A nanobody against a bacterial HD domain-containing protein

A helical tyrosine, the only tyrosine at the site, marks the target surface on this bacterial HD domain-containing protein. Around it, hydrophobic side chains mingle with glutamates, lysines and asparagines.

Target sequence: MSQDIELKWLYDFLPYIEEIFQNKKEDVGFDHSVRTMNIARYIAALEHADKDMAALLGLLARFTPSEISNVLPLLDKGEDFKKQFGKNFENLIVNNDFSTVEVQIANDANCLEAMGAIGIIRHFYRGASEKLPLKLLIKNFADKVTKLHVSIGTQTGKNMAAERQNFISTFLNRLKGETVWENI

Starting nanobody (VHH) sequence: QVQLVESGGGSVQAGGSLRLSCAASGVTSGTFLMGWFRQAPGKQREFVAAIFLKSGRTYYADSVKGRFTITRDNAKNTMYLQMDSLKPEDTAVYYCNALSLDSSNRIEGYWGQGTQVTVSS

The two are predicted to dock like this:
């Protein structure tokens, strides 16, 4: 009951965002944004940070700054919160300034979405759509995950990234084993 | 280019009604949301109401729920704001707004020039 009231602003906002993604006709865009939001909120809880700020940064991280100026007025939050969000969003997307913990958390959540099982699916789906060679996709994925792992800054994010990296290593090792049958 | 022209503003006594119109030209399949904002003297512009063009779903600021109704005439590319039970605090310049997707699939916003609504006590 009280937790549902605490989240009313978010539950009222999510249908707007879903409909925006439907109009953009972006395949997994809304689902990805919801996962990023929930991961950011989860990390913020464990890091004792502002859960609302982290969740919103995660939800809207796929938008540009100019898009945010057109979307944020629909949010039922106070003007001080919206002003602070705008500063944090600019730091996240434009400045790469992660000194504010909620901005680091949103970055961690976004990086995690490129890792693990979901990261594999998203990477290869995009590569297939671009008709890239499979060997190139495999190499680029391994390199990308290493780079993203370095940019994760919260302890909770690092723990989650380690688990996801371990799964990817297992996947790639199994793939290497299965492709030995190509040898003549 | 989306272009928006508001009309229907004016003066009315408290408890009265007004109907604002927003005529849109240059609306494309990428235009997905239209709405109303208002700005009272010395205050920041605030959200009033919006309608998603494909779904017809409507949204309202808490301060106007139950008193204001947003609708759209599909044939005329015109959006309306029916304002009932008007209060002096509804006094503001009312702006029509539209959101469109550009060729890069990014959201662009368009604004009208505004129409004055004055509610006397």
């Amino acid at each position: 009951m009280s937790q549902d009231i605490e989240l009313k602003w978010l539950y009222d906002f999510l249908p707007y965002i879903e409909e925006i993604f439907q109009n953009k006709k972006e395949d997994v865009g809304f689902d990805h944004s919801v996962r990023t939001m929930n991961i950011a909120r989860y990390i913020a809880a464990l890091e004792h940070a502002d859960k609302d700020m982290a969740a919103l940064l995660g939800l809207l991280a796929r938008f540009t700054p100019s898009e945010i100026s057109n979307v944020l007025p629909l949010l039922d939050k106070g003007e001080d919160f919206k002003k602070q969000f705008g500063k944090n969003f600019e730091n996240l997307i434009v400045n790469n300034d992660f000194s504010t913990v909620e901005v680091q958390i949103a970055n961690d959540a976004n990086c995690l979405e490129a890792m693990g099982a979901i990261g594999i699916i998203r990477h290869f789906y995009r590569g297939a759509s671009e008709k890239l060679p499979l060997k190139l996709l495999i190499k680029n994925f391994a390199d990308k995950v290493t780079k993203l792992h370095v940019s994760i800054g919260t302890q909770t994010g690092k723990n989650m990234a380690a688990e996801r990296q371990n799964f990817i290593s297992t996947f790639l090792n199994r793939l290497k084993g299965e492709t030995v049958w190509e040898n003549i | 280019q989306v272009q928006l022209v508001e009309s229907g503003g004016g003066s009315v006594q408290a408890g009265g009604s007004l109907r604002l119109s927003c005529a849109a030209s240059g609306v494309t399949s990428g235009t997905f949301l239209m709405g109303w904002f208002r700005q009272a003297p010395g205050k920041q512009r605030e959200f009033v109401a919006a309608i998603f063009l494909k779904s017809g779903r409507t949204y309202y600021a808490d301060s106007v729920k139950g008193r204001f109704t947003i609708t759209r005439d599909n044939a005329k590319n015109t959006m309306y704001l029916q304002m009932d039970s008007l209060k002096p605090e509804d006094t503001a310049v009312y702006y029509c707004n539209a959101l469109s997707l550009d060729s890069s699939n990014r959201i662009e916003g368009y604004w009208g020039q505004g129409t004055q609504v004055t509610v006397s006590s």

Numbering runs sequentially along each chain, not by an antibody scheme. At the start, the binder's CDR1 and CDR2 loops meet the target helix bearing Tyr16, Glu19, Ile20 and Asn23. CDR3 spans from target Lys24 to Glu67 and Asn70, while the framework meets target Pro73 and Leu74. Each round makes substitutions in the current lead, the best binder design so far. All structures and binding outcomes here come from a model, and none has been measured.

1. Q: What do Leu33Ile, Phe52Leu and Gly109Asn do together? A: They bring a large predicted loss, and the starting design remains the current lead. Phe52 in CDR2 originally rests against target Tyr16, Glu19 and Ile20, while Leu33 in CDR1 and Gly109 in CDR3 only graze target Leu74 and Asn70, respectively. The variant cannot be placed reliably. Losing the aromatic ring is a plausible cause, but this round does not separate the substitutions.

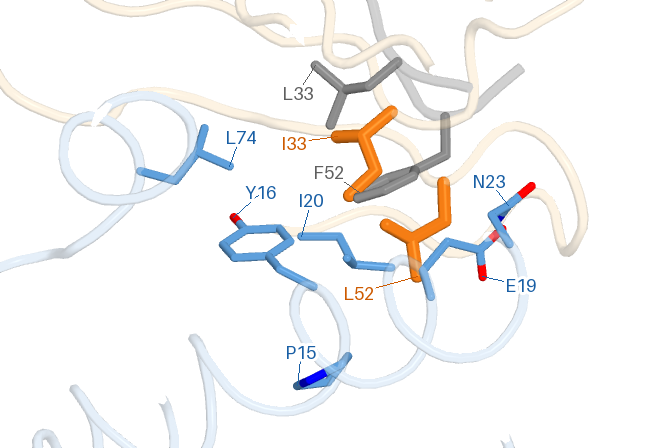
Phe52Leu and Leu33Ile, with old side chains in gray, new ones in orange, and target residues including Tyr16, Glu19 and Ile20 in blue. The close-ups each come from a single predicted structure, whose polar contacts are dashed; some don't hold up in repeat predictions, and the text doesn't count them.

2. Q: How does Asn105Gly in CDR3 fare? A: Predicted affinity falls, so Asn105 stays. The asparagine lies against target Lys24, hydrogen-bonds to it through both backbone and side chain, and also bonds to target Glu26. Glycine has no side chain to offer, which may be why the model finds no dependable pose.

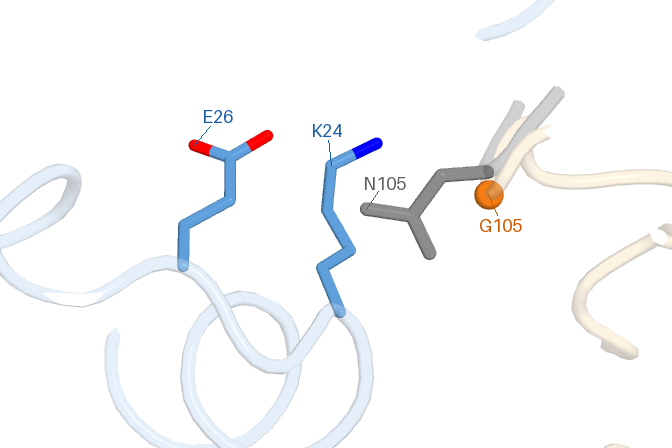
Asn105Gly beside target Lys24 and Glu26.

3. Q: What follows from Leu33Ile, Ile107Val and Glu108His? A: Predicted affinity rises, and this variant becomes the current lead. The pose shifts, and binder position 33 trades a faint contact with target Leu74 for packing against Tyr16 and Glu19. In CDR3, Val107 keeps the packing and backbone hydrogen bond with target Glu67, but meets Ile20 in place of Phe63 and Asn70. His108, like the glutamate before it, only brushes target Asn70. Elsewhere, binder Phe32 gains target Glu19 and binder Phe52 loses target Tyr16. In the framework, Phe37 moves from target Pro73 to Leu74, and Phe47 from target Leu74 to Tyr16. The gain may reflect this overall reseating, and no single substitution can be credited from this round.

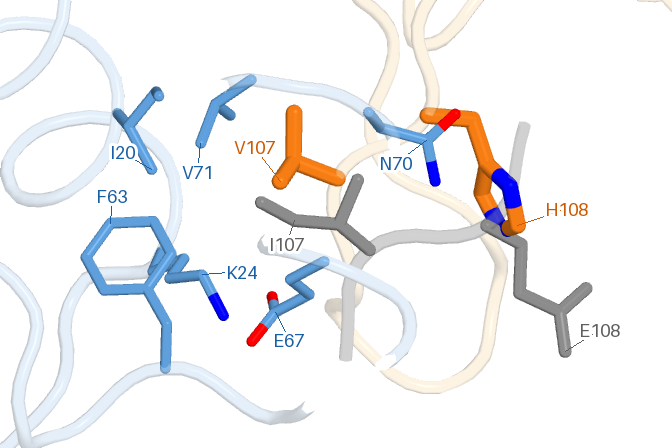
Ile107Val and Glu108His near target Ile20, Phe63, Glu67 and Asn70.

4. Q: What is the effect of Tyr59Val, Leu101Glu and Arg106Tyr? A: The set is predicted to be severely damaging and is dropped. In the current lead, CDR2's Tyr59 sits against target Pro15, while in CDR3 Leu101 meets target Asn23 and Lys24, and Arg106 meets target Glu67. No trustworthy pose emerges for the variant. Adding negative charge and removing positive charge may suit this glutamate-rich site poorly, though lost packing could matter as much.

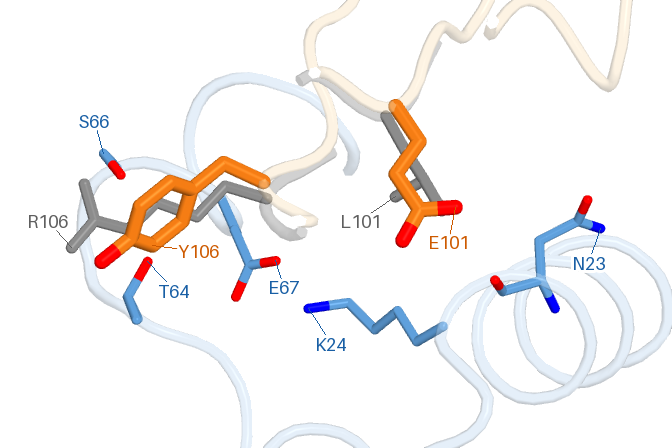
Arg106Tyr and Leu101Glu, laid onto the earlier design's pose, near target Asn23, Lys24 and Glu67.

5. Q: What does Gly109Asn do alone? A: It yields a predicted gain and is carried forward into the current lead. Glycine holds target Asn70 through a backbone hydrogen bond. Asparagine keeps that bond, adds one from its side chain to the Asn70 backbone, and packs against the same residue. This apparently outweighs the contacts that binder Phe47, Leu99 and Trp111 lose with target Tyr16, Ile20 and Leu74, respectively. Suspicion for round 1 now leans toward Phe52Leu, although the surrounding sequence differs.

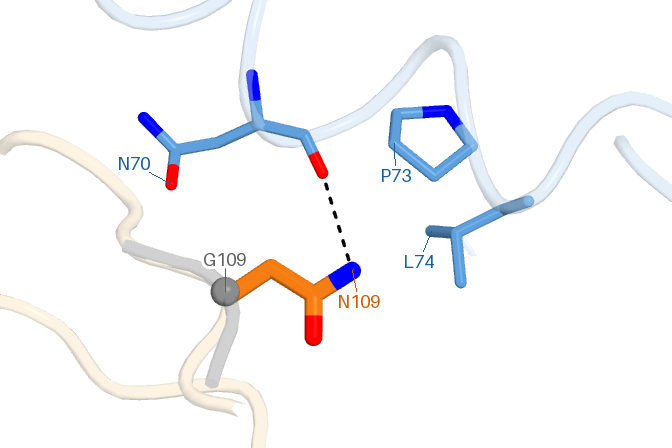
Gly109Asn with target Asn70, Pro73 and Leu74.

6. Q: How does the design respond to Leu99Trp, Val107Phe and His108Tyr, all in CDR3? A: Predicted affinity is far lower, and the current lead stands. Trp99 retains leucine's contacts with target Tyr16 and Leu74 and adds Ile20 and Val71. Phe107 adds target Phe63, Asn70 and Val71, while Tyr108 still only skims Asn70. However, position 107 loses its backbone hydrogen bond to target Glu67, and binder Asn105 loses its bond to the target Lys24 backbone. The bulky rings may buy extra contact at the cost of the loop's hydrogen-bond geometry.

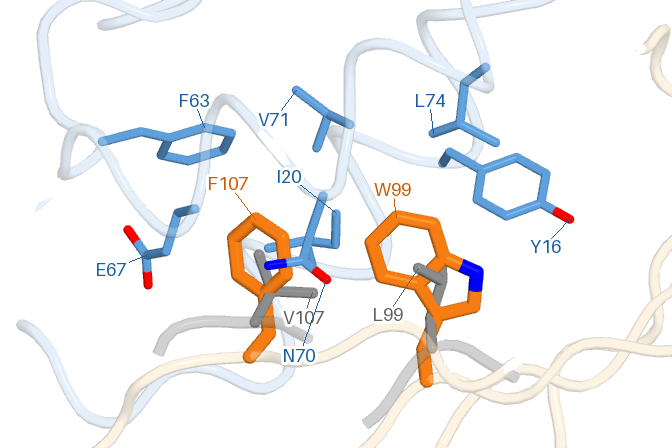
Val107Phe and Leu99Trp among target Tyr16, Ile20, Phe63, Glu67 and Leu74.

7. Q: What does Asn105Gly do in the current lead? A: Predicted affinity falls steeply, and asparagine is retained. Its hydrogen bonds and packing with target Lys24 give way to glancing contacts with Lys24 and Glu67. Together with round 2, this suggests that Asn105 anchors CDR3, and glycine's flexibility may loosen the loop further.

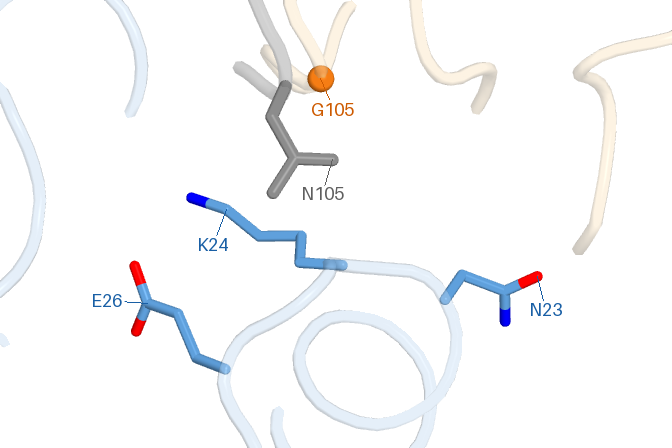
Asn105Gly with target Asn23, Lys24 and Glu26.

8. Q: What comes of Phe32Leu, Ile33Val and Ala50Ser? A: They are predicted to be tolerated, with about the same affinity, and the current lead is kept. Leu32 covers target Glu19, Ile20 and Asn23 as phenylalanine does. Val33 holds target Tyr16 but loses Glu19, and Ser50 in CDR2, like alanine, hardly reaches Tyr16. Binder Phe52 and Leu99 pick up target Tyr16 and Ile20, respectively, perhaps compensating for the smaller CDR1 side chains.

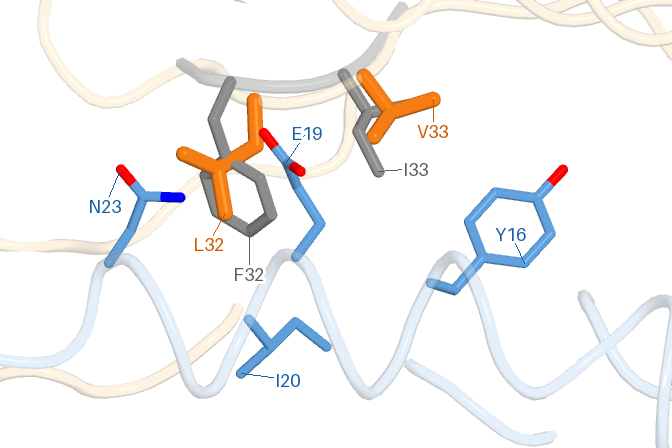
Phe32Leu and Ile33Val beside target Tyr16, Glu19, Ile20 and Asn23.

9. Q: How do Leu99Arg, Asn105Gly and Val107Ile fare? A: By the model, this variant is much less likely to bind, and it is set aside. The original residues engage target Tyr16 and Leu74, Lys24, and Ile20 and Glu67, respectively, whereas the variant has no convincing placement. Asn105Gly alone gives a large predicted loss and could suffice. A charge at the hydrophobic position 99 may add to it.

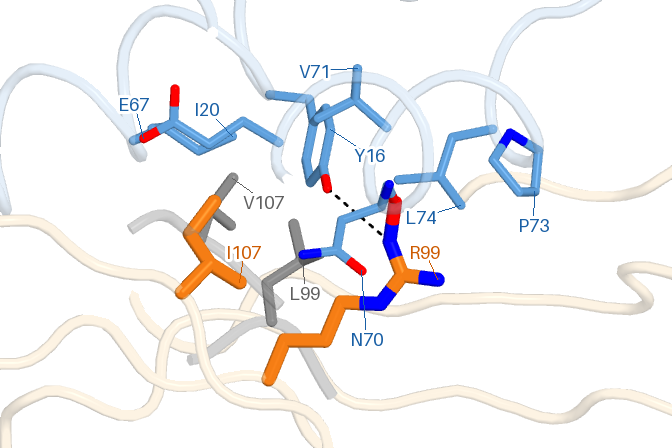
Val107Ile and Leu99Arg near target Tyr16, Ile20, Glu67 and Leu74.

10. Q: What happens with Lys54Arg in CDR2? A: Predicted affinity is essentially unchanged, and the substitution is not adopted. Lysine scarcely reaches target Glu19, whereas arginine forms a salt bridge with it and a hydrogen bond to target Gln22. The added contacts do not explain the flat result, though polar pairs often do little more than replace interactions with water.

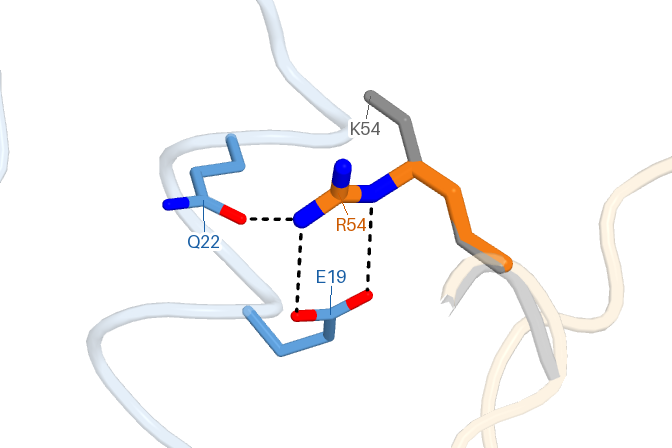
Lys54Arg with target Glu19 and Gln22.

11. Q: What do Phe32Arg, Asn97Ile and Asn109Gln bring? A: The result is a large predicted loss, so none is kept. Phe32 ordinarily covers target Glu19, Ile20 and Asn23, Asn97 in CDR3 grazes target Leu74, and Asn109 bonds to target Asn70. The variant's pose is uncertain. Arginine may be a poor partner for Ile20, or glutamine too long for the Asn70 bond, but the effects cannot be separated.

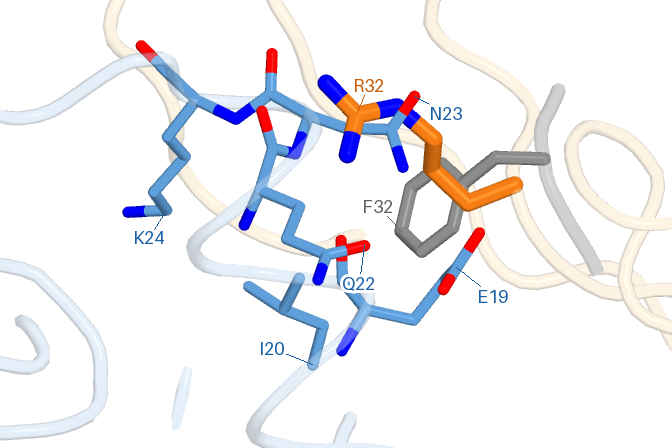
Phe32Arg, overlaid on the earlier design's pose, near target Glu19, Ile20 and Asn23.

12. Q: What is the effect of Arg106Gly? A: It is predicted to be highly damaging, and Arg106 remains. Arginine lies along target Glu67, and without it the model cannot settle on a pose. Its packing, its positive charge near that glutamate and its more restrained backbone could all contribute.

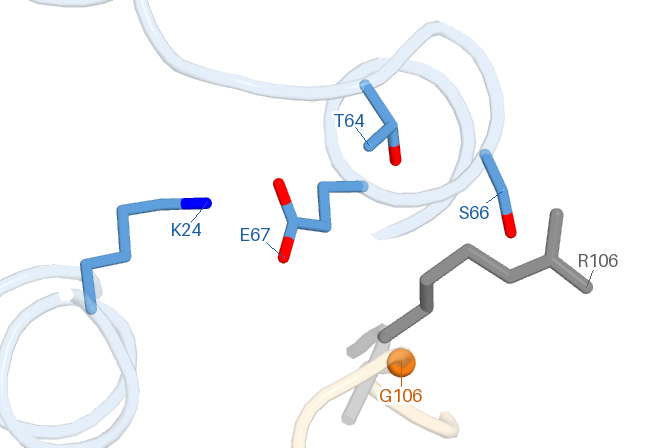
Arg106Gly with target Lys24, Thr64, Ser66 and Glu67.

13. Q: How does Leu99Ile fare? A: Predicted affinity holds about level, and the current lead keeps leucine. Both isomers nestle against target Tyr16 and Leu74, suggesting that a medium-sized hydrophobic side chain serves here wherever it branches.

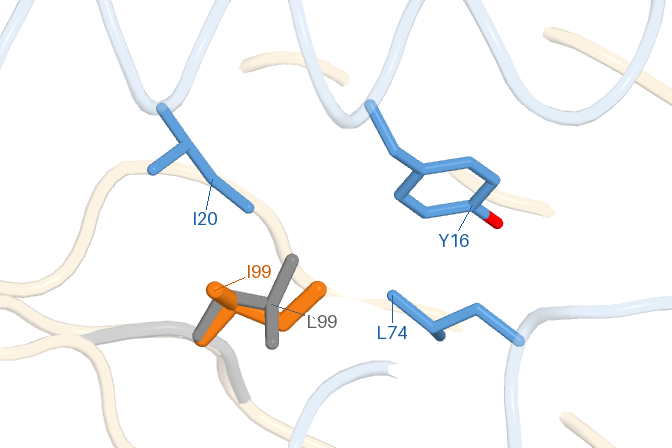
Leu99Ile beside target Tyr16, Ile20 and Leu74.

14. Q: What follows from Ile33Asn? A: The design becomes far less likely to bind, by the model, so Ile33 stays. Isoleucine presses against target Tyr16 and Glu19, while the asparagine variant has no reliable pose. The side chains are similar in size, so the likely trouble is a polar amide where the tyrosine ring favors hydrocarbon.

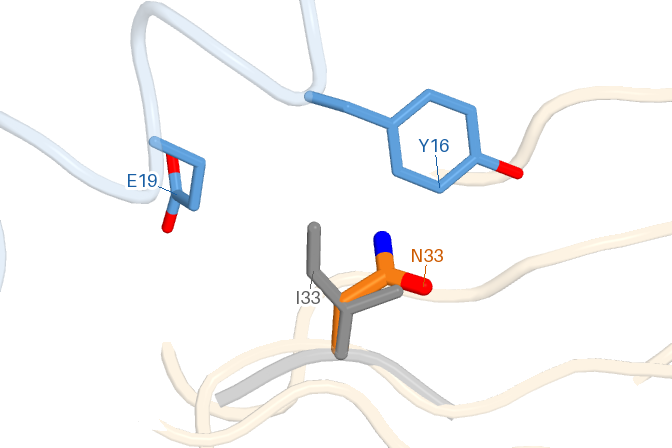
Ile33Asn, laid onto the earlier design's pose, with target Tyr16 and Glu19.

15. Q: What do Ile33Val, Leu101Ala and Arg106Leu do together? A: Predicted affinity falls sharply, and the set is discarded. In the current lead these positions meet target Tyr16 and Glu19, Asn23 and Lys24, and Glu67, respectively. The variant cannot be positioned with confidence. Since Val33 is tolerated in the round 8 combination, shortening Leu101 or removing the Arg106 charge is the likelier cause.

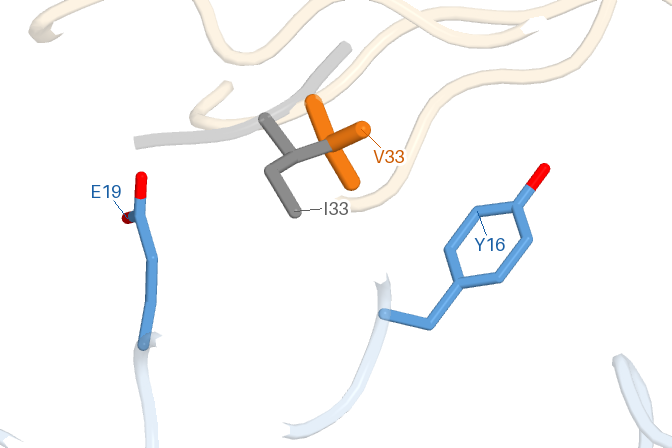
Ile33Val with target Tyr16 and Glu19.

16. Q: What happens with Val107Trp? A: A large predicted loss follows, and valine is kept. Val107 fits against target Ile20 and Glu67, with its backbone bonded to the latter, but the tryptophan variant finds no credible pose. As with phenylalanine in round 6, a big ring may keep the loop from approaching closely enough.

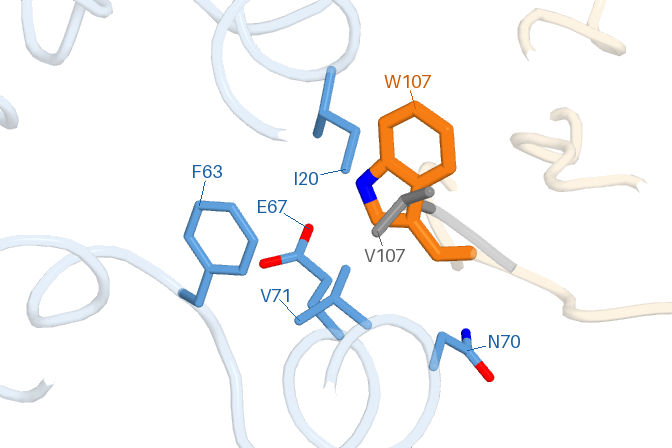
Val107Trp among target Ile20, Phe63, Glu67, Asn70 and Val71.

17. Q: How does the design respond to Ile33Leu? A: Predicted affinity is lower, so the current lead is unchanged. Leucine still meets target Tyr16 and Glu19, but binder Leu99 switches from target Tyr16 to Ile20. Branching next to the backbone, shared by isoleucine and valine, may give a better fit around the tyrosine. This reversal isolates one substitution from round 3 and supports a contribution from Ile33.

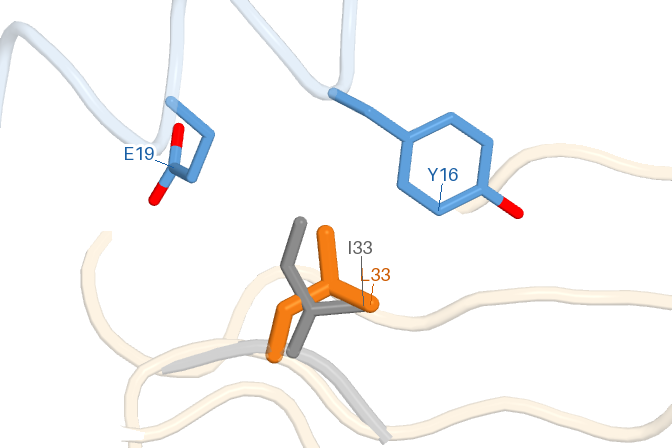
Ile33Leu beside target Tyr16 and Glu19.

18. Q: What does Ile33Phe do? A: It is predicted to be very damaging and is not carried forward. Isoleucine's fit against target Tyr16 and Glu19 gives way to an unresolved pose. Hydrophobicity alone seems insufficient here, and the ring is probably too large or the wrong shape.

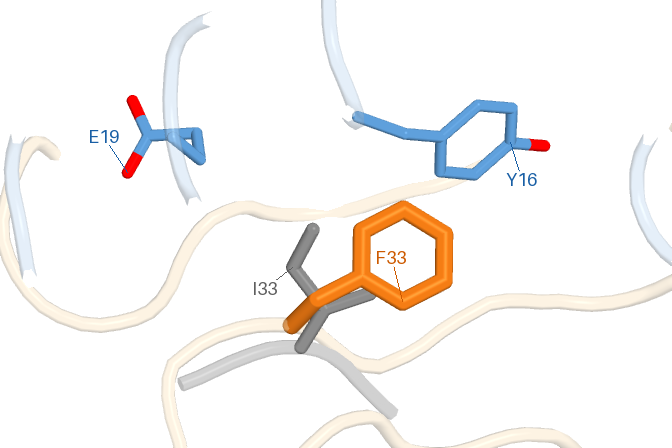
Ile33Phe with target Tyr16 and Glu19.

The best design overall comes from round 5 and carries Leu33Ile, Ile107Val, Glu108His and Gly109Asn. Its predicted affinity is far higher than that of the starting design, and its interface is modelled with confidence.

Final sequence: QVQLVESGGGSVQAGGSLRLSCAASGVTSGTFIMGWFRQAPGKQREFVAAIFLKSGRTYYADSVKGRFTITRDNAKNTMYLQMDSLKPEDTAVYYCNALSLDSSNRVHNYWGQGTQVTVSS

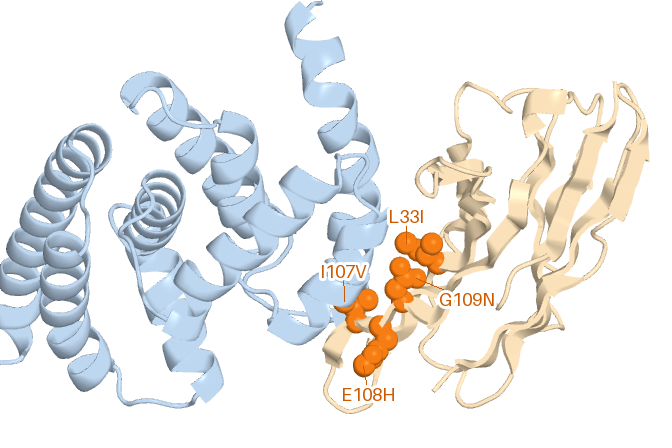
The whole final complex, with the target in pale blue, the binder in pale orange, and side chains that differ from the start as orange spheres.

Against this target, the predictions favor compact hydrophobic side chains in the middle of the interface. Isoleucine at binder position 33 suits target Tyr16 and Glu19, leucine or isoleucine at 99 bridges target Tyr16 and Leu74, and valine at 107 fits against target Ile20 and Glu67. Around them, binder Phe32, Phe52, Tyr59 and Leu101 cover the target helix from Pro15 to Lys24, and binder Phe37 meets target Leu74. None of these outer positions is tested alone, though leucine appears acceptable at 32.

The predictions also favor polar anchors in CDR3: Asn105 for target Lys24, Arg106 for target Glu67 and Asn109 for target Asn70. They argue against glycine at 105 or 106, large rings at 107, and asparagine, phenylalanine or, less severely, leucine at 33. Charges at 32, 99 and 101 look unfavorable too, although that evidence comes only from combined substitutions. Extra contact is not enough in itself, and the favored designs pair closely fitting side chains with intact CDR3 hydrogen bonds.